# Substitutions in a minibinder against a class E sortase

This site on a class E sortase from Propionibacteriales poses a problem of mixed chemistry. Nonpolar side chains on its strands lie close to acidic and basic groups, so a binder has to cover greasy surface without burying unpaired charges.

Target sequence: MVGEDVVALIRIPRFGDDYIIPVLEGTGDKVLGEGLGHFDDTAAPGQEGNFAVAGHRVTHGEPFRNMPKLEKGDQIIVETREATYTYGLINGGDSLEVTSQAGWVLDPLPKNPDGGFEPEQVPGSKLLTLIACAEVFHTDNRLIAFGELVETTPRG

Starting binder, 65 residues: DEKSEYFFFIIPLSANMSPEELKSNKDEIIEWYEERFGDDEAARRLRSVLDFRLDIRAGEEEEKQ

Structure prediction before any mutation:
């Protein structure tokens, strides 16, 4: 559809100072060929809840090809017209792998049903989730990195 | 595919431009992309991304004042 909204631009310093990827609304195939996709049932950048975005890892364009290189504490910088929101990762990009059935990672405050890693269970948290589609070797797995909001810089 | 690769390549290239350079080159960049891949819809989305980039840069200048 004409006018699919750009939600934000994302910078990830671990991936280089020139890494900038658009986040588009939705997670359909066309969107994911042109940027990261924002799950429309999840929070907008900077809001309470979980700003969840998906990206391809293995195909051409692969915005998350270097997902496994992300480390706890790395910055995910989300630029909107209203503000810049800086999230800090709370787990490494190769530390949590789930199946496509793991809807819990999109919840406003994800709680791991398997007893594994999860964000601290603090009501009102302002979280981010990066979902990298792990299409290497045609597996159903997803790499998951969670972040928490550490800074908001209003744009004006 | 090659179309997606170039879509993702143009955006960081634009980040190294000043706002003035981006404004001056935006139409040429979009026209080149459309001619190469024959996809009006993708070209329109690329323009939306570049405009979003420009809007962010304009807001940054206002903050410094």
């Amino acid at each position: 559809m004409v006018g699919e909204d750009v939600v934000a631009l994302i910078r990830i310093p671990r991936f280089g100072d020139d890494y900038i990827i658009p986040v588009l609304e939705g997670t359909g195939d066309k969107v994911l060929g042109e940027g990261l996709g924002h799950f429309d049932d999840t929070a907008a950048p900077g809001q309470e809840g979980n700003f969840a975005v998906a990206g391809h890892r293995v195909t051409h364009g692969e915005p998350f090809r270097n997902m496994p290189k992300l480390e706890k504490g790395d910055q995910i910088i989300v630029e909107t017209r209203e503000a810049t929101y800086t999230y800090g990762l709370i787990n490494g990009g190769d530390s949590l792998e789930v199946t496509s059935q793991a809807g819990w990672v999109l919840d406003p405050l994800p709680k791991n049903p398997d007893g594994g890693f999860e964000p601290e269970q603090v009501p009102g948290s302002k979280l981010l989730t990066l979902i990298a589609c792990a299409e290497v070797f045609h597996t159903d797995n997803r790499l998951i990195a969670f972040g928490e909001l550490v800074e908001t810089t209003p744009r004006g | 595919d090659e179309k997606s690769e170039y879509f993702f390549f143009i955006i960081p290239l634009s980040a190294n431009m000043s706002p003035e350079e981006l404004k001056s080159n935006k139409d040429e960049i979009i026209e080149w992309y459309e001619e190469r891949f024959g996809d009006d819809e993708a070209a329109r989305r690329l323009r939306s991304v570049l405009d979003f980039r420009l809007d962010i840069r304009a807001g940054e200048e206002e903050e410094k004042q």

All structures and changes in binding described here are predictions, not measurements. Each step makes substitutions in the template, the best binder so far. At the start, the binder meets the target with helices 1 and 3.

## Phenylalanine 52 to glutamine, isoleucine 56 to glutamine

Placing both glutamines in the binding region is predicted to disfavor binding. In the template's helix 3, Phe52 lies against target Val6 through Leu9, Thr80 and Arg81, while Ile56 meets target Leu9, Glu79 and Arg155. The variant cannot be placed reliably. Polar amides probably suit this patch poorly, though the two effects cannot be separated.

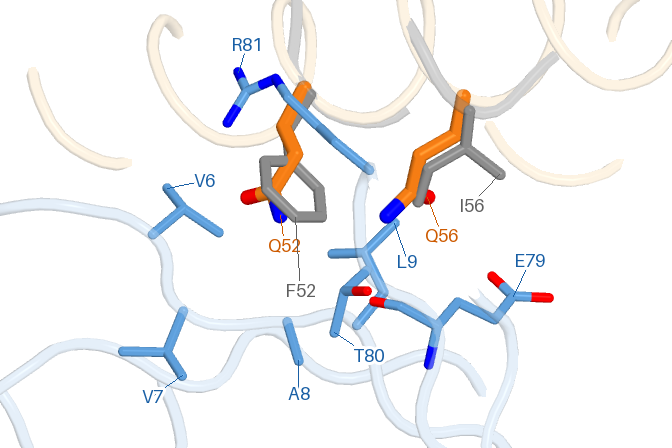
Binder Gln52 and Gln56 (new, orange) overlaid on Phe52 and Ile56 (old, gray) in the earlier pose, with target Val6 through Leu9 and Glu79 through Arg81 (blue). The close-ups each come from a single predicted structure, whose polar contacts are dashed; the text follows the consensus of the predictions, so the two can differ.

## Glutamate 41 to alanine, phenylalanine 52 to tryptophan

Compared with the template, this pair produces looser predicted binding. Binder Glu41 has no lasting target contact, and the variant has no dependable pose. Tryptophan may be too bulky to replace Phe52, but an effect of the alanine cannot be excluded.

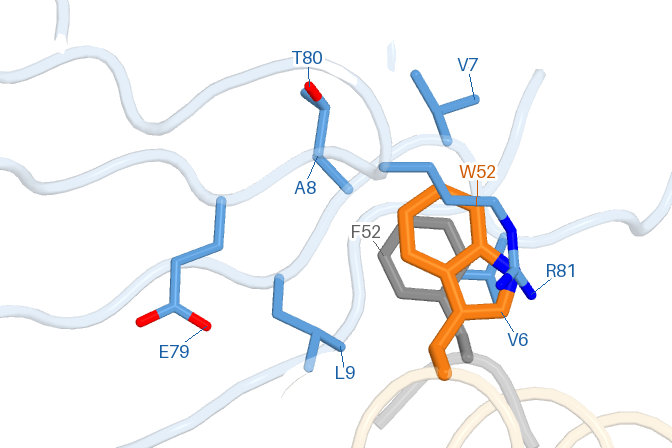
Binder Trp52 replacing Phe52, near target Val6, Leu9 and Arg81.

## Arginine 45 to threonine

Basically, threonine at 45 pushes predicted binding upward. On helix 3, Arg45 forms a salt bridge with target Glu34. Threonine hydrogen-bonds to that glutamate instead and also meets target Glu4 and Leu24, suggesting that a compact polar group fits better than a long charged one. Thr45 enters the template.

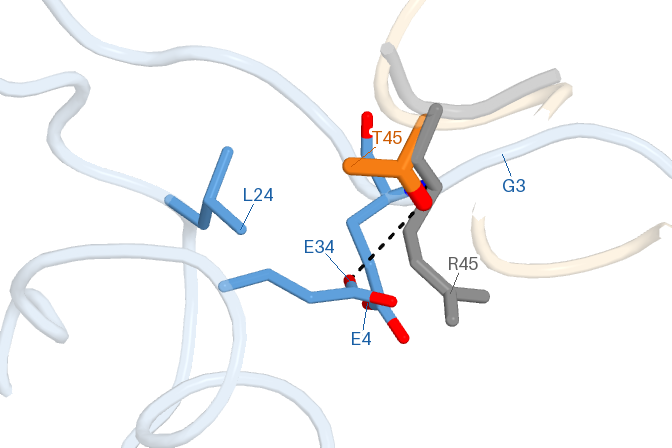
Binder Thr45 replacing Arg45, near target Glu4, Leu24 and Glu34.

## Phenylalanine 7 to methionine, alanine 42 to proline

According to the prediction, this variant binds worse than the template. Met7 on helix 1 keeps the phenylalanine's contact with target Glu34, which binder residue 42 only grazes before and after. Proline may disturb helix 3, and binder Glu41 now sits near the like-charged target Glu4, but neither substitution is tested alone.

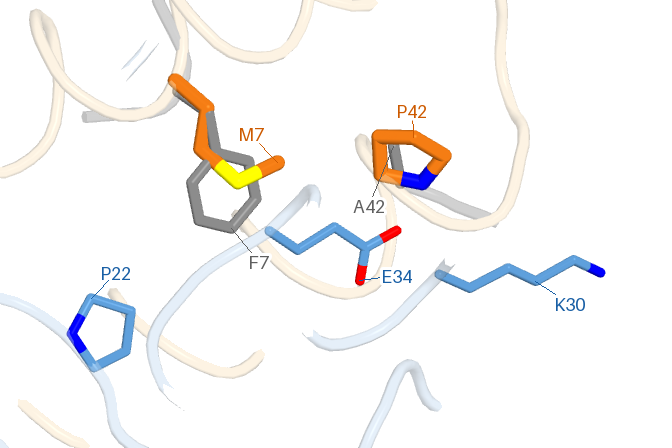
Binder Met7 and Pro42 replacing Phe7 and Ala42, near target Pro22, Lys30 and Glu34.

## Isoleucine 10 to leucine, alanine 42 to serine, arginine 53 to methionine

Modelled engagement of the target intensifies with this trio, and all three are kept. Binder Arg53 rests on target Leu9 close to the positive target Arg11; methionine only brushes Leu9 but removes the like charge. Binder residue 10 has no stable contact, and 42 remains marginal. Relief of repulsion is a plausible but unisolated cause.

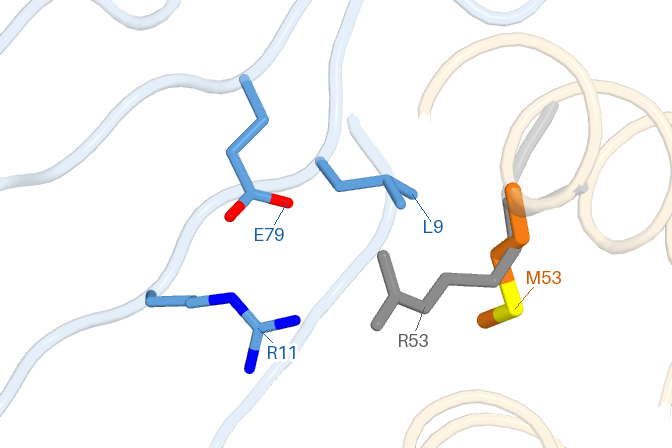
Binder Met53 replacing Arg53, near target Leu9, Arg11 and Glu79.

## Aspartate 55 to histidine

Histidine at 55 leaves a binder predicted to be about equally good, so the template stands. Asp55 on helix 3 lies against target Arg81 and forms a salt bridge with it. Histidine keeps only the packing, suggesting that the charge pair adds little.

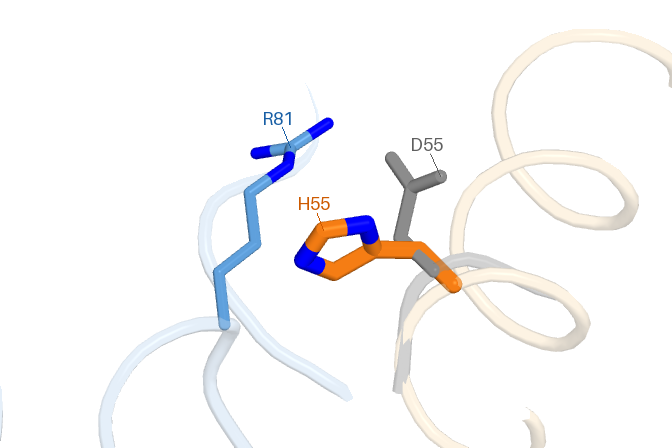
Binder His55 replacing Asp55, beside target Arg81.

## Phenylalanine 52 to tyrosine

Tyrosine at this interface position has a roughly neutral influence on predicted binding. Its ring keeps most of the phenylalanine's contacts, and it adds hydrogen bonds to the backbone of target Val7 and Arg81. These may merely repay the cost of taking a hydroxyl out of water. The template keeps Phe52.

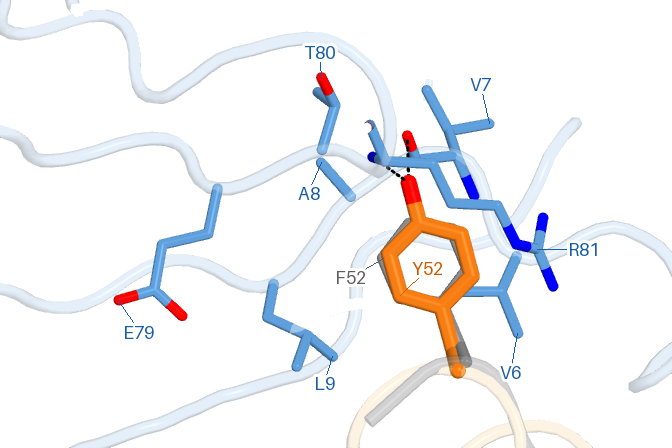
Binder Tyr52 replacing Phe52, near target Val7, Leu9 and Arg81.

## Phenylalanine 8 to asparagine, isoleucine 56 to aspartate

Against the template, these substitutions produce far looser computed binding. Phe8 on helix 1 covers target Ile21, Gly33 through Gly35 and His60, while Ile56 on helix 3 touches target Leu9, Glu79, Thr80 and Arg155. No trustworthy pose emerges. Both helices probably lose nonpolar packing, and the aspartate may also repel target Glu79.

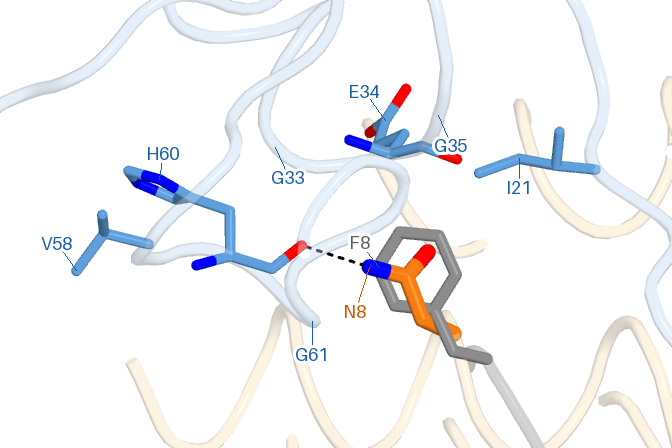
Binder Asn8 replacing Phe8, near target Ile21, Glu34 and His60.

## Proline 12 to arginine, glutamate 41 to serine

In essence, this pair pushes modelled binding upward, and both join the template. Binder Glu41 pairs with target Lys30 but lies near target Glu4; serine hydrogen-bonds to the lysine without that repulsion. Binder residue 12 skims target Asp18 and Ile20 either way, though removing proline may steady helix 1. Either substitution could be responsible.

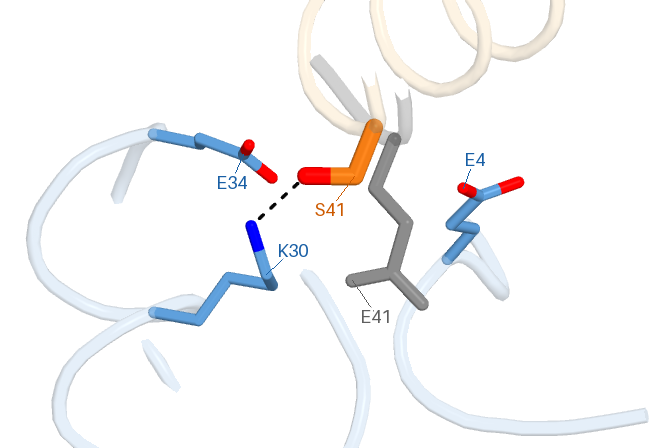
Binder Ser41 replacing Glu41, near target Glu4, Lys30 and Glu34.

## Alanine 15 to glycine, glutamate 28 to serine

The prediction has this variant binding better than the template, which it replaces. Binder Ala15 touches target Ile20, whereas the glycine backbone hydrogen-bonds to target Arg11. Nearby, binder Arg12 gains a salt bridge to target Asp18, and binder Asn16 hydrogen-bonds to that aspartate's backbone. Glycine may let this stretch settle closer, although residue 28 on helix 2, away from the interface, could contribute indirectly.

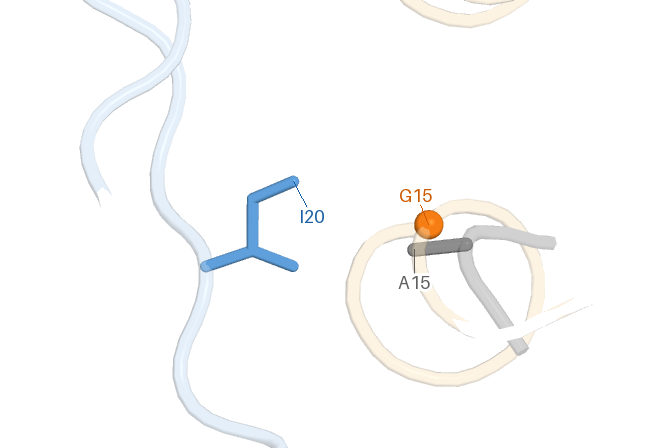
Binder Gly15 replacing Ala15, beside target Ile20.

## Isoleucine 11 to arginine, lysine 64 to proline

Predicted engagement by this variant wanes sharply. Binder Ile11 sits on target Pro22, but the arginine hardly reaches target Asp18. The pose shifts, and binder Phe8 loses target Ile21 and Gly35. Trading a nonpolar contact for a charge is the likelier cause, though proline at the noncontacting position 64 might fray helix 3.

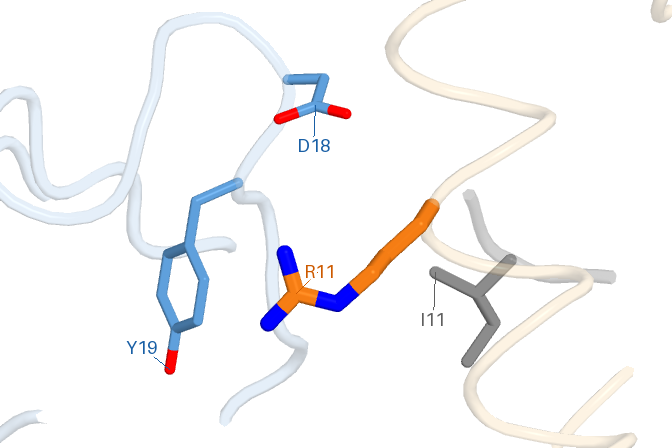
Binder Arg11 replacing Ile11, with the old binder laid onto the new pose, near target Asp18 and Tyr19.

## Proline 19 to glycine, glutamate 62 to arginine

Together these leave a binder predicted to be stronger, and both are carried forward. Neither position, on helices 2 and 3 respectively, holds a steady target contact before or after. Binder Ser42 gains a hydrogen bond to target Glu34, while binder Glu60 loses packing against target Arg155. The contacts do not clearly explain the gain.

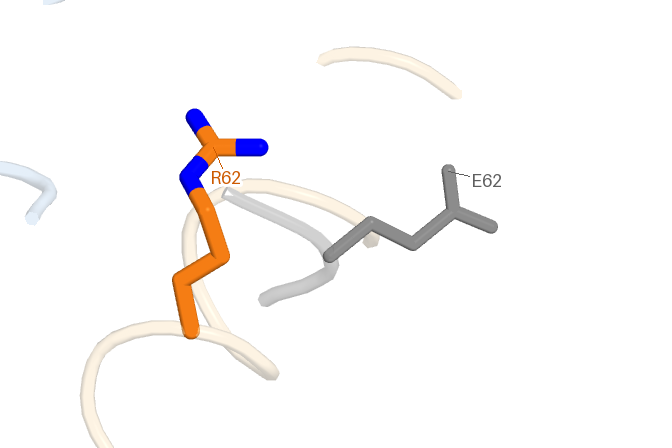
Binder Arg62 replacing Glu62, with the old binder laid onto the new pose and no target residue close enough to draw.

## Phenylalanine 8 to histidine, serine 41 to lysine, phenylalanine 52 to arginine

These substitutions within the binding region strongly disfavor predicted binding. Binder His8 only skims the surface that phenylalanine covers. Binder Arg52 hydrogen-bonds to the backbone of target Val6 and Val7, but loses target Ala8 and Thr80 and brings positive charge beside target Arg81. A new salt bridge from binder Lys41 to target Glu4 apparently cannot compensate.

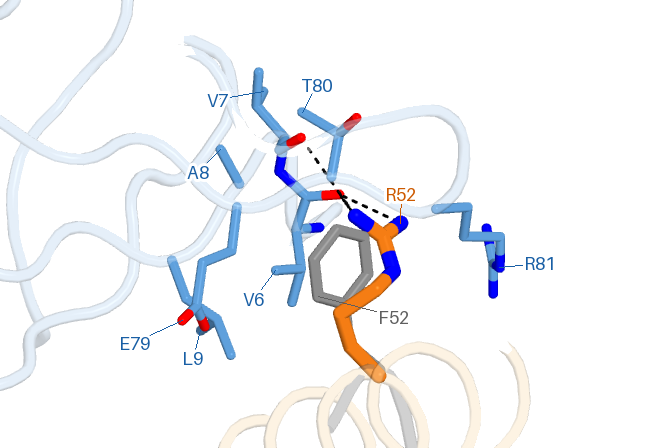
Binder Arg52 replacing Phe52, near target Val6, Val7 and Arg81.

## Phenylalanine 52 to tyrosine, alanine 58 to isoleucine

Relative to the template, this combination produces far looser modelled binding. Binder Tyr52 repeats its earlier backbone hydrogen bonds, and residue 58 on helix 3 stays off the target. Yet binder Phe7 and Phe8 both lose target Glu34, and Phe8 also loses target Ile21. Since tyrosine alone is neutral in an earlier template, the isoleucine or the changed background may be disturbing how the helices sit.

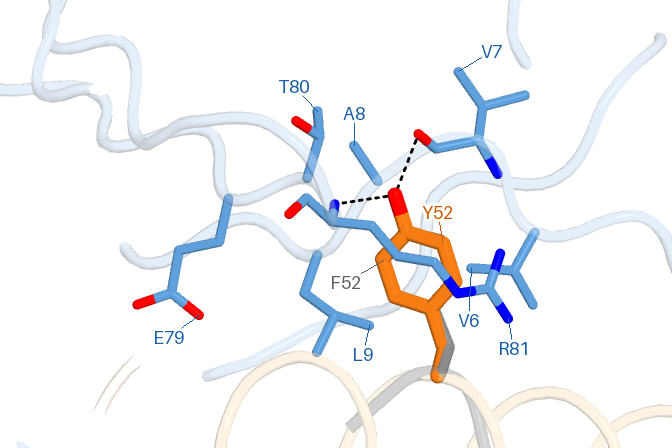
Binder Tyr52 replacing Phe52, near target Val6 through Leu9 and Arg81.

## Glutamate 60 to aspartate

Basically, aspartate at 60 moves predicted binding almost nowhere, and it is not kept. Either acid on helix 3 forms a salt bridge with target Arg155, whose flexible side chain presumably accommodates the difference in length.

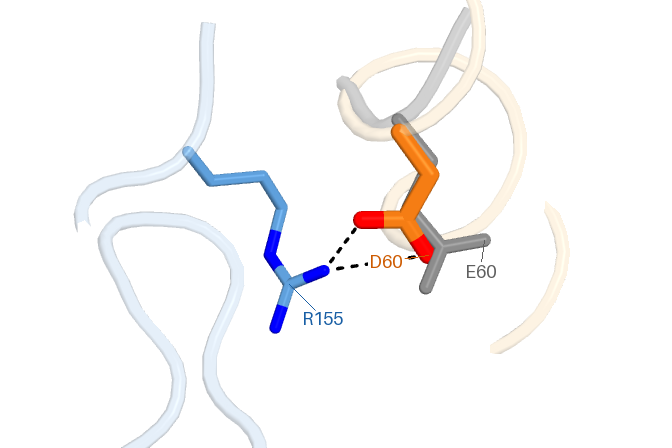
Binder Asp60 replacing Glu60, beside target Arg155.

## Glutamate 63 to phenylalanine

By the prediction, the Phe63 variant binds much like the template, which stays. Near the end of helix 3, Glu63 grazes target Pro154 through Gly156. The new ring rests on target Gly156, while binder Ile11 loses target Pro22. Such peripheral packing seems to bring little net benefit.

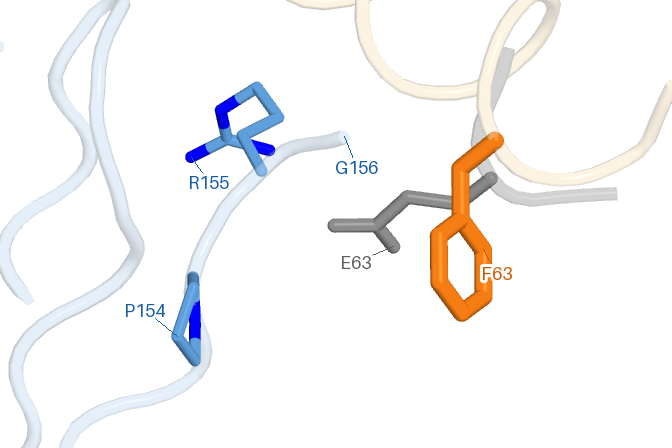
Binder Phe63 replacing Glu63, near target Pro154, Arg155 and Gly156.

## The resulting binder and the target's preferences

The best design is the template formed by proline 19 to glycine and glutamate 62 to arginine. It also carries Leu10, Arg12, Gly15, Ser28, Ser41, Ser42, Thr45 and Met53. Its predicted binding is far better than the starting binder's, and its interface is modelled with confidence.

Final sequence: DEKSEYFFFLIRLSGNMSGEELKSNKDSIIEWYEERFGDDSSARTLRSVLDFMLDIRAGEEREKQ

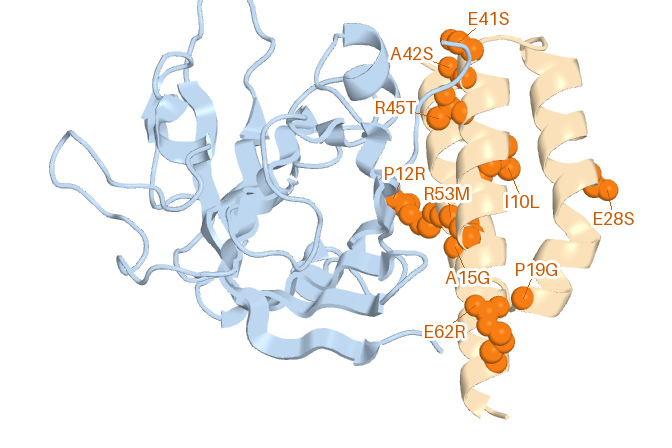
The final complex, with the target pale blue, the binder pale orange and side chains that differ from the start as orange spheres.

The predictions favor nonpolar anchors on both contacting helices. On helix 1, these are Phe8 against target Ile21, Gly35 and His60, and Ile11 against target Pro22. On helix 3, they are Phe52 over target Val6 through Leu9, and Ile56 beside target Leu9. Every variant with strongly polar or charged replacements at these positions fares worse, although each carries several substitutions. Tyrosine at binder position 52 is at best neutral.

Around the anchors, the predictions favor small, uncharged polar side chains facing target Glu4, Lys30 and Glu34. Binder Thr45 is the only gain isolated by a single substitution; Ser41 and Ser42 arrive in favorable combinations, as do Arg12 and Gly15 on helix 1 and the neutral Met53. Binder position 60 accepts either acid opposite target Arg155, and positions 55 and 63 tolerate the replacements tried. The modelled results argue against placing positive charge beside target Arg11 or Arg81 or an acid beside target Glu4, and, more tentatively, against proline in the contacting helices or extra bulk at binder positions 52 and 58.